# Designing a minibinder against hemerythrin

The target is hemerythrin from Pseudomonadota.

Target sequence: MSLIEWDEKFSVGVAAVDHEHRELIGLVNETYDRLQRPDAGVTVPDFLGEIYARISAHFALEENLMRAKNYAQFAEHKADHERLLDEIRDIMDDYEDGDSEAFDEQQFALRLGEWFTGHFRTHDARLHRNLD

Starting binder sequence: NEEEEEEEEAEYARENVRDYIELLEREIERMRGRNPDPELVEEFERLVEEIEEELRQDLSLEELRELVRALVRAIARIFRARRRR

Co-folded model of the target and the binder:
């Protein structure tokens, strides 16, 4: 079952960025799908590092693009990126400290899905319109 | 044409590899400051050097994406290693 299905509105209009969007969507969907099955030895913490790495580098790529274009809404777009990165880092720090019992894996996957679709529909769609 | 689009996409992918390298380097420094593991640090510094050398070549889009996958795996290992302390 897919949490997020690709929508052309998620495109920024740059093939390499759109590739990373698809990779992120796939990773979020895989995380959610794994939570639906009682698999021994695979949990959301196993994906957290990969999720963080993909998100961080994707945001860097978008920010580099925005800087190169002198994009007027760069600060607002980056602030939205930083909010998610801070949240993910806080969750990862909790796992490092052994505080994983408070972590709701299903709620986390749902929040990521909501965040990404909201971010794609607002900030990235605006970026797309301003690249052309 | 598809050849022109693939070349443009490869140029962005090359930039993306560099973004992952920067991320890995930052995470290595965080590991040094919080949960040092000198053998792991050395391993990932070697990986960065190898990938930077490979980036001097004309790499295909597929090759660049393979480098991204290696970098993602390295970053994920850093976060798992931080828990084992």
């Amino acid at each position: 079952m897919s949490l997020i299905e690709w929508d052309e509105k998620f495109s920024v209009g740059v093939a390499a960025v759109d590739h990373e969007h698809r990779e992120l969507i796939g990773l979020v969907n895989e995380t959610y799908d794994r939570l639906q099955r009682p698999d021994a030895g695979v949990t959301v913490p196993d994906f957290l590092g990969e999720i963080y790495a993909r998100i961080s580098a994707h945001f860097a790529l978008e920010e580099n693009l925005m800087r190169a274009k002198n994009y007027a809404q760069f600060a607002e777009h980056k602030a939205d990126h930083e909010r998610l990165l801070d949240e993910i880092r806080d969750i990862m720090d909790d796992y490092e400290d052994g505080d994983s019992e408070a972590f709701d894996e299903q709620q986390f996957a749902l929040r990521l899905g909501e965040w990404f679709t909201g971010h794609f529909r607002t900030h990235d769609a605006r970026l797309h319109r301003n690249l052309d | 044409n598809e050849e022109e689009e693939e070349e443009e996409e490869a140029e962005y992918a090359r930039e993306n590899v560099r973004d992952y390298i920067e991320l890995l380097e930052r995470e290595i420094e965080r590991m040094r400051g919080r949960n040092p593991d000198p053998e792991l640090v050395e391993e990932f510094e070697r990986l960065v050097e190898e990938i930077e050398e490979e980036l001097r070549q004309d790499l295909s889009l597929e090759e660049l994406r393979e480098l991204v996958r290696a970098l993602v795996r390295a970053i994920a290992r850093i976060f798992r290693a931080r828990r084992r302390r």

All structures and binding effects described here are computed, not measured.

## Variant 1

What happens with asparagine in place of Glu15, glycine in place of Asp19 and phenylalanine in place of Arg69? On binder helix 1, Glu15 hydrogen-bonds to target Asn64 and Asp19 touches Ala60. Arg69, on helix 3, grazes target Arg54.

Result: Predicted affinity falls sharply, and the binder cannot be placed reliably. The shorter asparagine may not reach Asn64, and glycine may loosen the helix.

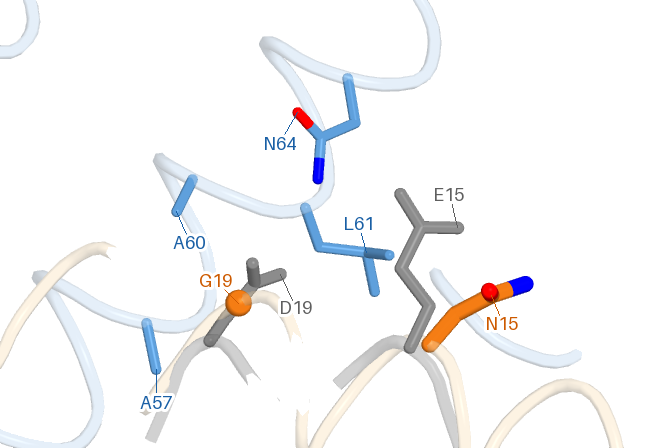
Gly19 and Asn15 near target Ala60 and Asn64, with old side chains gray, new ones orange and target residues blue. Throughout, dashed lines are the polar contacts of just the one model drawn; the description keeps to bonds found in a majority of the models.

## Variant 2

How does helix 3 fare with glycine in place of Ala76 and valine in place of Phe79? Ala76 rests against target Gly49 and Glu50, and Phe79 against Gly49, Tyr52 and Met92.

Result: The pair is predicted to improve binding and is carried forward. Gly76 only brushes the target, while Val79 keeps Gly49 and Met92 but gives up Tyr52. Smaller side chains might let the helices settle together, though the contacts alone do not explain the gain.

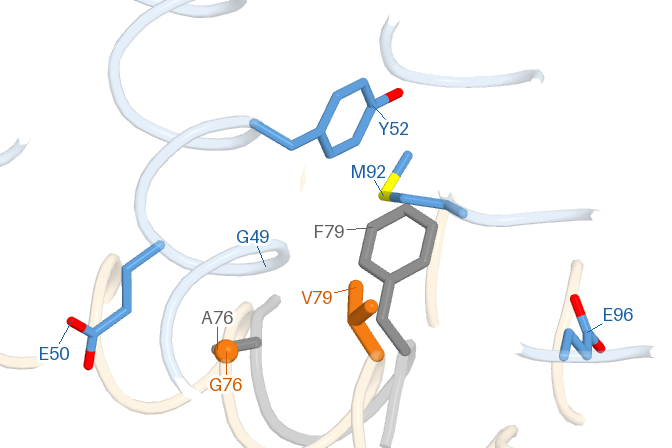
Val79 and Gly76 near target Gly49, Glu50, Tyr52 and Met92.

## Variant 3

What follows from lysine in place of Arg30 and glutamine in place of Arg34? Both helix 1 arginines form salt bridges, Arg30 with target Asp93 and Glu96, and Arg34 with Glu96 and Asp97.

Result: The predicted effect is strongly negative, with no dependable binding arrangement. Glutamine has no charge and lysine offers fewer hydrogen bonds than arginine, which may weaken the hold on this acidic patch.

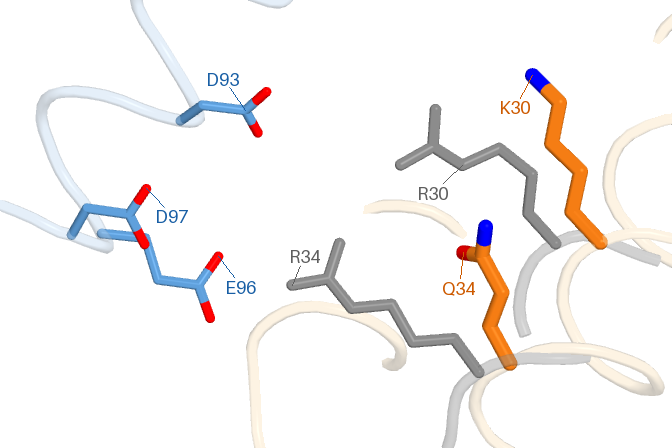
Lys30 and Gln34 with target Asp93, Glu96 and Asp97.

## Variant 4

What about asparagine in place of Asp19, histidine in place of Tyr20 and proline in place of Arg83? Asp19 touches target Ala60. Tyr20 hydrogen-bonds to target Glu20 and lies against Ala53, Arg54 and Ala57. Arg83, late in helix 3, meets Pro45.

Result: This variant underperforms in silico. Asn19 moves to Ala57, His20 trades the Glu20 bond for one to Ala53's backbone, and Pro83 only skims Glu96. Binder Arg34 also loses its bridge to Asp97. The smaller ring or a proline-disrupted helix could be responsible.

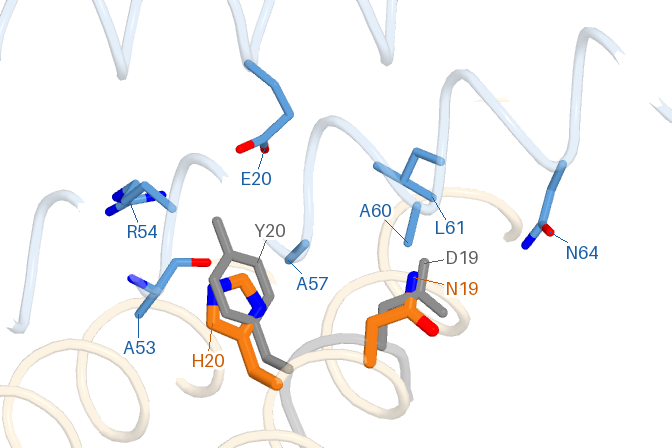
His20 and Asn19 near target Glu20, Ala53, Ala57 and Ala60.

## Variant 5

What is the effect of glycine in place of Glu15, isoleucine in place of Glu27 and serine in place of Asn35? Glu15 touches target Leu61 and bonds to Asn64. Glu27, also on helix 1, hydrogen-bonds to Tyr52, while loop residue Asn35 grazes Glu96.

Result: These substitutions are expected to hurt badly. None of the new residues keeps a stable contact, the binder shifts, and its Tyr20 loses target Glu20 and Ala53. Removing two hydrogen-bonding side chains plausibly unseats helix 1.

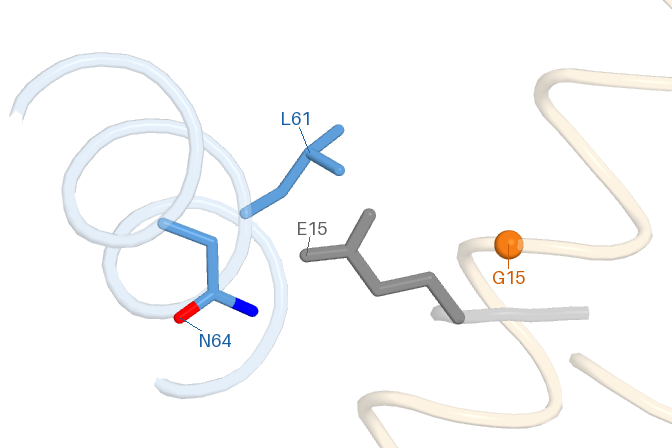
Glycine in place of Glu15, with target Leu61 and Asn64.

## Variant 6

How does helix 1 respond to alanine in place of Glu9 and phenylalanine in place of Leu23? Glu9 lies against target Ala15 and Ala16, and Leu23 against Tyr52, Ala53 and Ser56.

Result: Predicted affinity drops steeply, and the binder's position becomes uncertain. The rigid ring may be too bulky for leucine's niche, or alanine too short to replace Glu9.

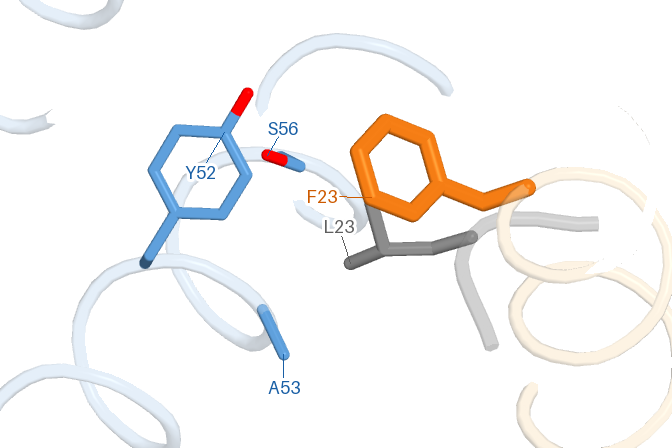
Phenylalanine in place of Leu23, with target Tyr52, Ala53 and Ser56.

## Variant 7

What comes of arginine in place of Glu9 and alanine in place of Arg30? These sit toward opposite ends of helix 1, Glu9 against target Ala15 and Ala16, and Arg30 bridging to Asp93 and Glu96.

Result: The pair is predicted to impair binding severely, leaving no trustworthy placement. One substitution reverses a charge and the other removes two salt bridges, so both ends may lose their footing.

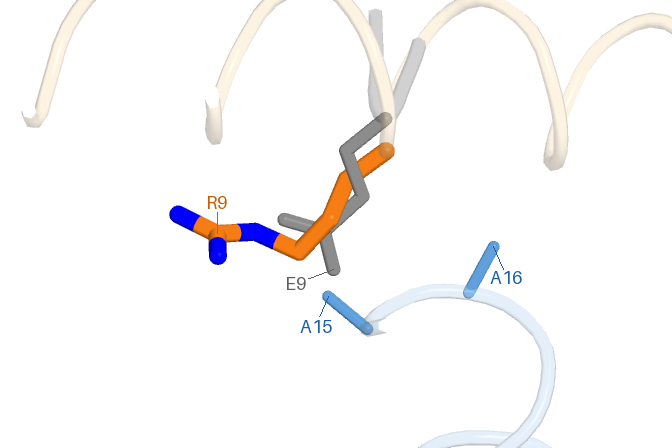
Arginine in place of Glu9, laid onto the earlier design's pose, with target Ala15 and Ala16.

## Variant 8

What happens with serine in place of Glu15 and asparagine in place of Arg82? Glu15 contacts target Leu61 and Asn64, while Arg82, on helix 3, leans on Glu96.

Result: The variant greatly underperforms in silico. Both new side chains lose steady contact, probably for lack of reach. Binder Arg80 gains a salt bridge to target Glu96, but binder Tyr20 loses its hydrogen bond and Leu23 leaves Tyr52.

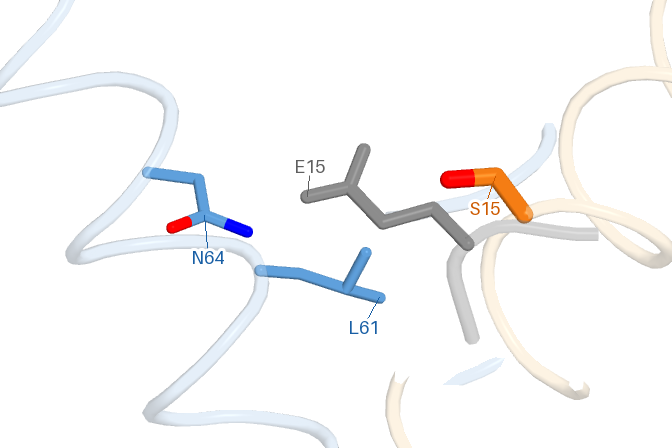
Serine in place of Glu15, with target Leu61 and Asn64.

## Variant 9

What about asparagine in place of Asp19, tyrosine in place of Arg30 and glutamine in place of Arg85? Asp19 touches target Ala60, Arg30 bridges to Asp93 and Glu96, and the terminal Arg85 has no lasting contact.

Result: Predicted affinity rises, making this the best design so far. Asn19 stays on Ala60, and Gln85 remains free. Tyr30 lies against Glu96 and hydrogen-bonds to it, while binder Arg34 keeps its salt bridge there but fits less closely. Position 30 thus need not be charged. A neutral residue may also suit nonpolar Ala60, but no single substitution can be credited.

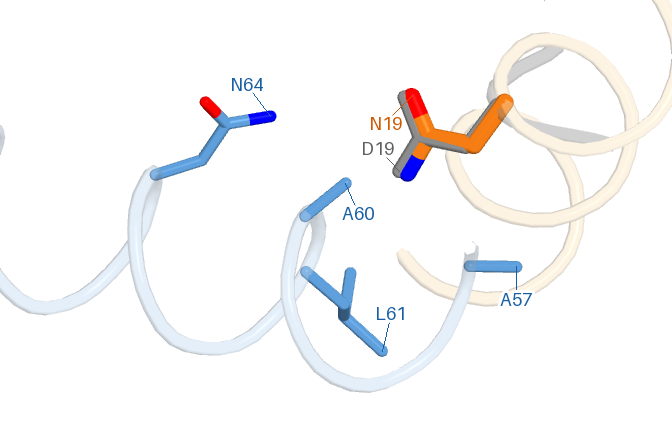
Asparagine in place of Asp19, near target Ala57, Ala60, Leu61 and Asn64.

## Variant 10

What follows from phenylalanine in place of Tyr12, lysine in place of Asn16 and glutamate in place of Arg69? On helix 1, Tyr12 covers target Val14, Ala16 and Leu61, and Asn16 hydrogen-bonds to Glu20. Arg69 grazes target Arg54.

Result: The predicted effect is negative. The binder shifts, with Phe12 meeting Ala16 and His19, Lys16 bridging to Glu23, and Glu69 bridging to Arg54. Binder Glu15 loses its bond to Asn64. The new salt bridges apparently do not repay the displacement.

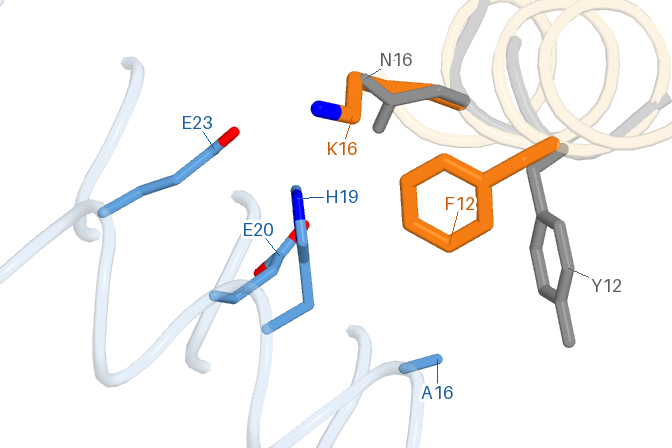
Phe12 and Lys16 with target Ala16, His19, Glu20 and Glu23, the old binder laid onto the new pose.

## Variant 11

How does the binder fare with glutamine in place of Glu15, glutamate in place of Arg65 and leucine in place of Arg82? Glu15 bonds to target Asn64. On helix 3, Arg65 hydrogen-bonds to His19 and Arg82 rests on Glu96.

Result: The set is expected to hurt greatly, and no reliable complex emerges. Glutamine preserves length but not charge, and removing two arginines may disfavor binding to this acidic target.

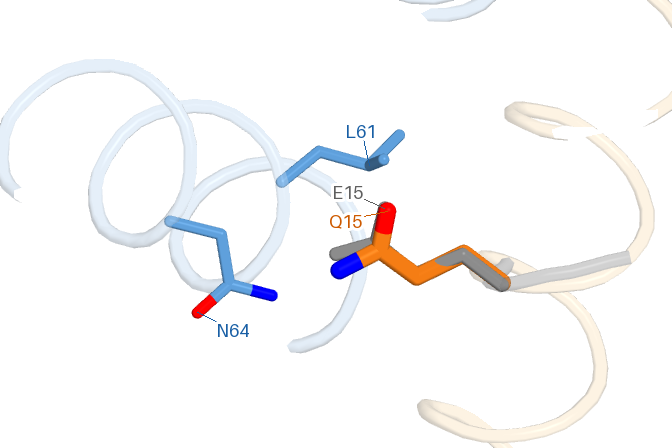
Glutamine in place of Glu15, with target Leu61 and Asn64.

## Variant 12

What do phenylalanine in place of Tyr12 and glutamate in place of Arg69 do on their own? Tyr12 covers target Val14, Ala16 and Leu61, and Arg69 brushes Arg54.

Result: Predicted affinity is essentially unchanged, and the pair is not kept. Phe12 retains the same partners, suggesting that the ring matters more than the hydroxyl. Glu69 bridges to Arg54 but approaches target Glu23, so attraction and repulsion may cancel. The comparison points to Lys16 as the liability in variant 10.

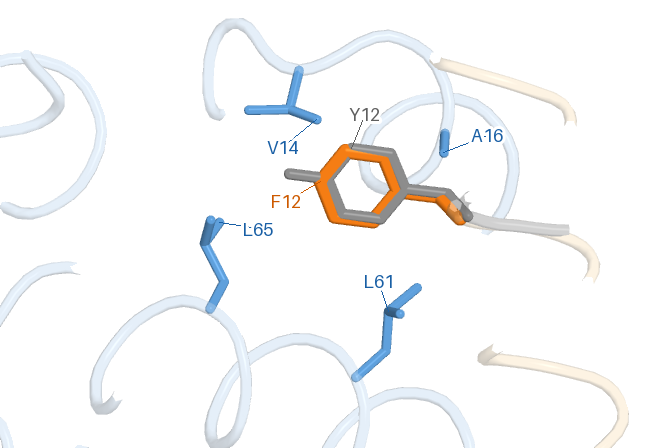
Phenylalanine in place of Tyr12, with target Val14, Ala16, Leu61 and Leu65.

## Variant 13

What comes of glutamine in place of Glu27 and tyrosine in place of both Val79 and Arg83? Glu27 now only grazes target Tyr52, Val79 touches Gly49 and Met92, and Arg83 skims Pro45, Tyr95 and Glu96.

Result: The predicted effect is about neutral, so the best design so far stands. Gln27 still grazes Tyr52. Tyr79 adds Pro45, Leu48, Glu96 and a hydrogen bond to Met92's backbone, and Tyr83 rests on Pro45 and Tyr95. Losses on helix 1 may offset these gains: Leu23 leaves Tyr52, and Tyr30 and Arg34 loosen their hold on Glu96.

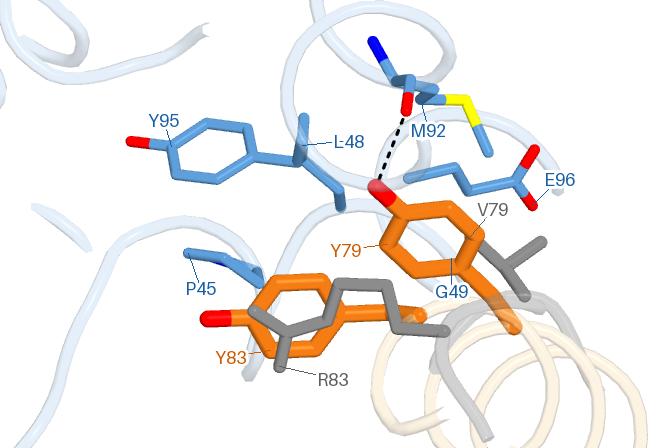
Tyr79 and Tyr83 near target Pro45, Leu48, Met92 and Tyr95.

## Variant 14

How does helix 3 respond to tyrosine in place of Arg65, glutamine in place of Val72 and asparagine in place of Val79? Arg65 bonds to target His19, Val72 lies against Glu50 and Arg54, and Val79 against Gly49 and Met92.

Result: Predicted affinity falls a long way. Tyr65 touches His19 without the hydrogen bond, Gln72 keeps only Arg54, and Asn79 only Gly49. Helix 1 contacts also rearrange. Polar amides probably suit these positions less well than nonpolar valines.

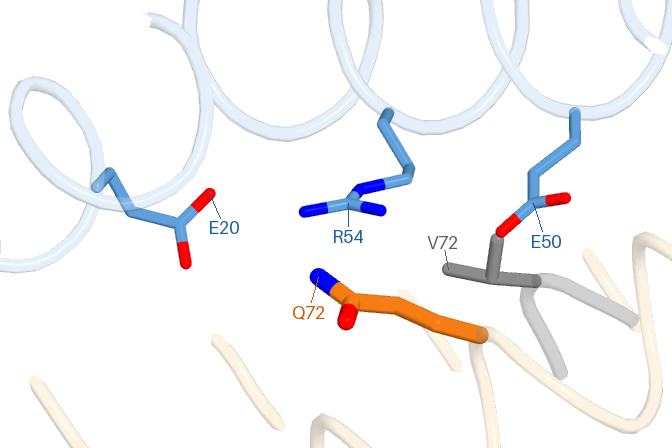
Glutamine in place of Val72, with target Glu20, Glu50 and Arg54.

## Variant 15

What about lysine in place of Leu23, tryptophan in place of Arg73 and glutamate in place of Arg82? Leu23 nestles against target Tyr52, Ala53 and Ser56. On helix 3, Arg73 brushes Glu50 and Arg82 meets Glu96.

Result: The combination is predicted to impair binding heavily, with no clear docking position. Lysine may bury a charge in a largely nonpolar niche, and Glu82 could repel target Glu96.

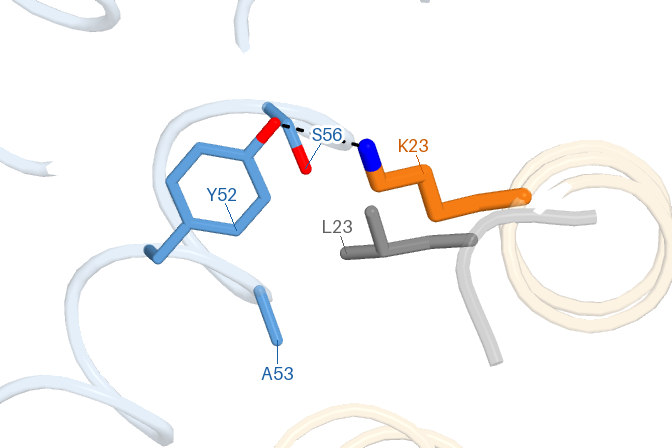
Lysine in place of Leu23, with target Tyr52, Ala53 and Ser56.

## Variant 16

What is the effect of just phenylalanine in place of Tyr12 and lysine in place of Asn16? Tyr12 covers target Val14, Ala16 and Leu61, and Asn16 bonds to Glu20.

Result: The pair underperforms badly in silico, and its placement is unreliable. Since variant 12 tolerates Phe12, Lys16 is the likelier cause, perhaps being too long for asparagine's spot. Glu69 seems to soften the damage in variant 10.

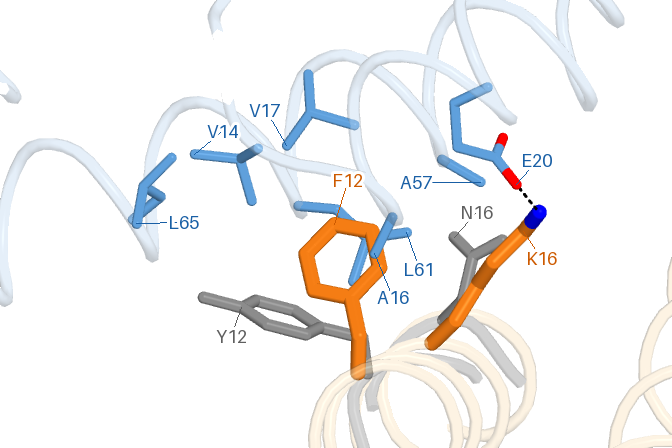
Phe12 and Lys16 near target Val14, Ala16, Glu20 and Leu61.

## The final design

Variant 9 is the best overall, with a confidently modelled interface and better predicted binding than the start. It carries Gly76 and Val79 from variant 2, plus Asn19, Tyr30 and Gln85.

Final sequence: NEEEEEEEEAEYARENVRNYIELLEREIEYMRGRNPDPELVEEFERLVEEIEEELRQDLSLEELRELVRALVRAIGRIVRARRRQ

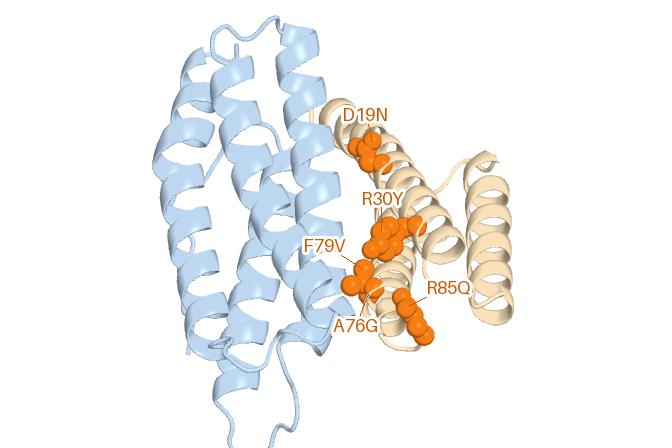
The final complex, with the target pale blue, the binder pale orange and side chains that differ from the start as orange spheres.

## What this target wants

Because substitutions come in groups, preferences at single positions are inferences.

On binder helix 1, the predictions favor an aromatic ring at position 12 over target Val14, Ala16 and Leu61, and Tyr20 and Leu23 around target Ala53. They favor Glu9 beside Ala15 and Ala16, Glu15 reaching Asn64, and compact Asn16 bonding to Glu20. Asn19 suits Ala60, while Tyr30 and Arg34 engage Glu96.

On helix 3, they favor Arg65 at target His19, arginine at 82 beside Glu96, and nonpolar Val72, Ile75 and Val79 along the surface from Gly49 to Arg54. Glycine fits at 76, and tyrosine is tolerated at 79 alongside other changes.

The predictions argue against lysine at 16, phenylalanine or lysine at 23, polar amides at 72 and 79, and replacing Glu9, Glu15, Arg65 or Arg82. New contacts bring no predicted gain in variants that also give up established ones along helix 1.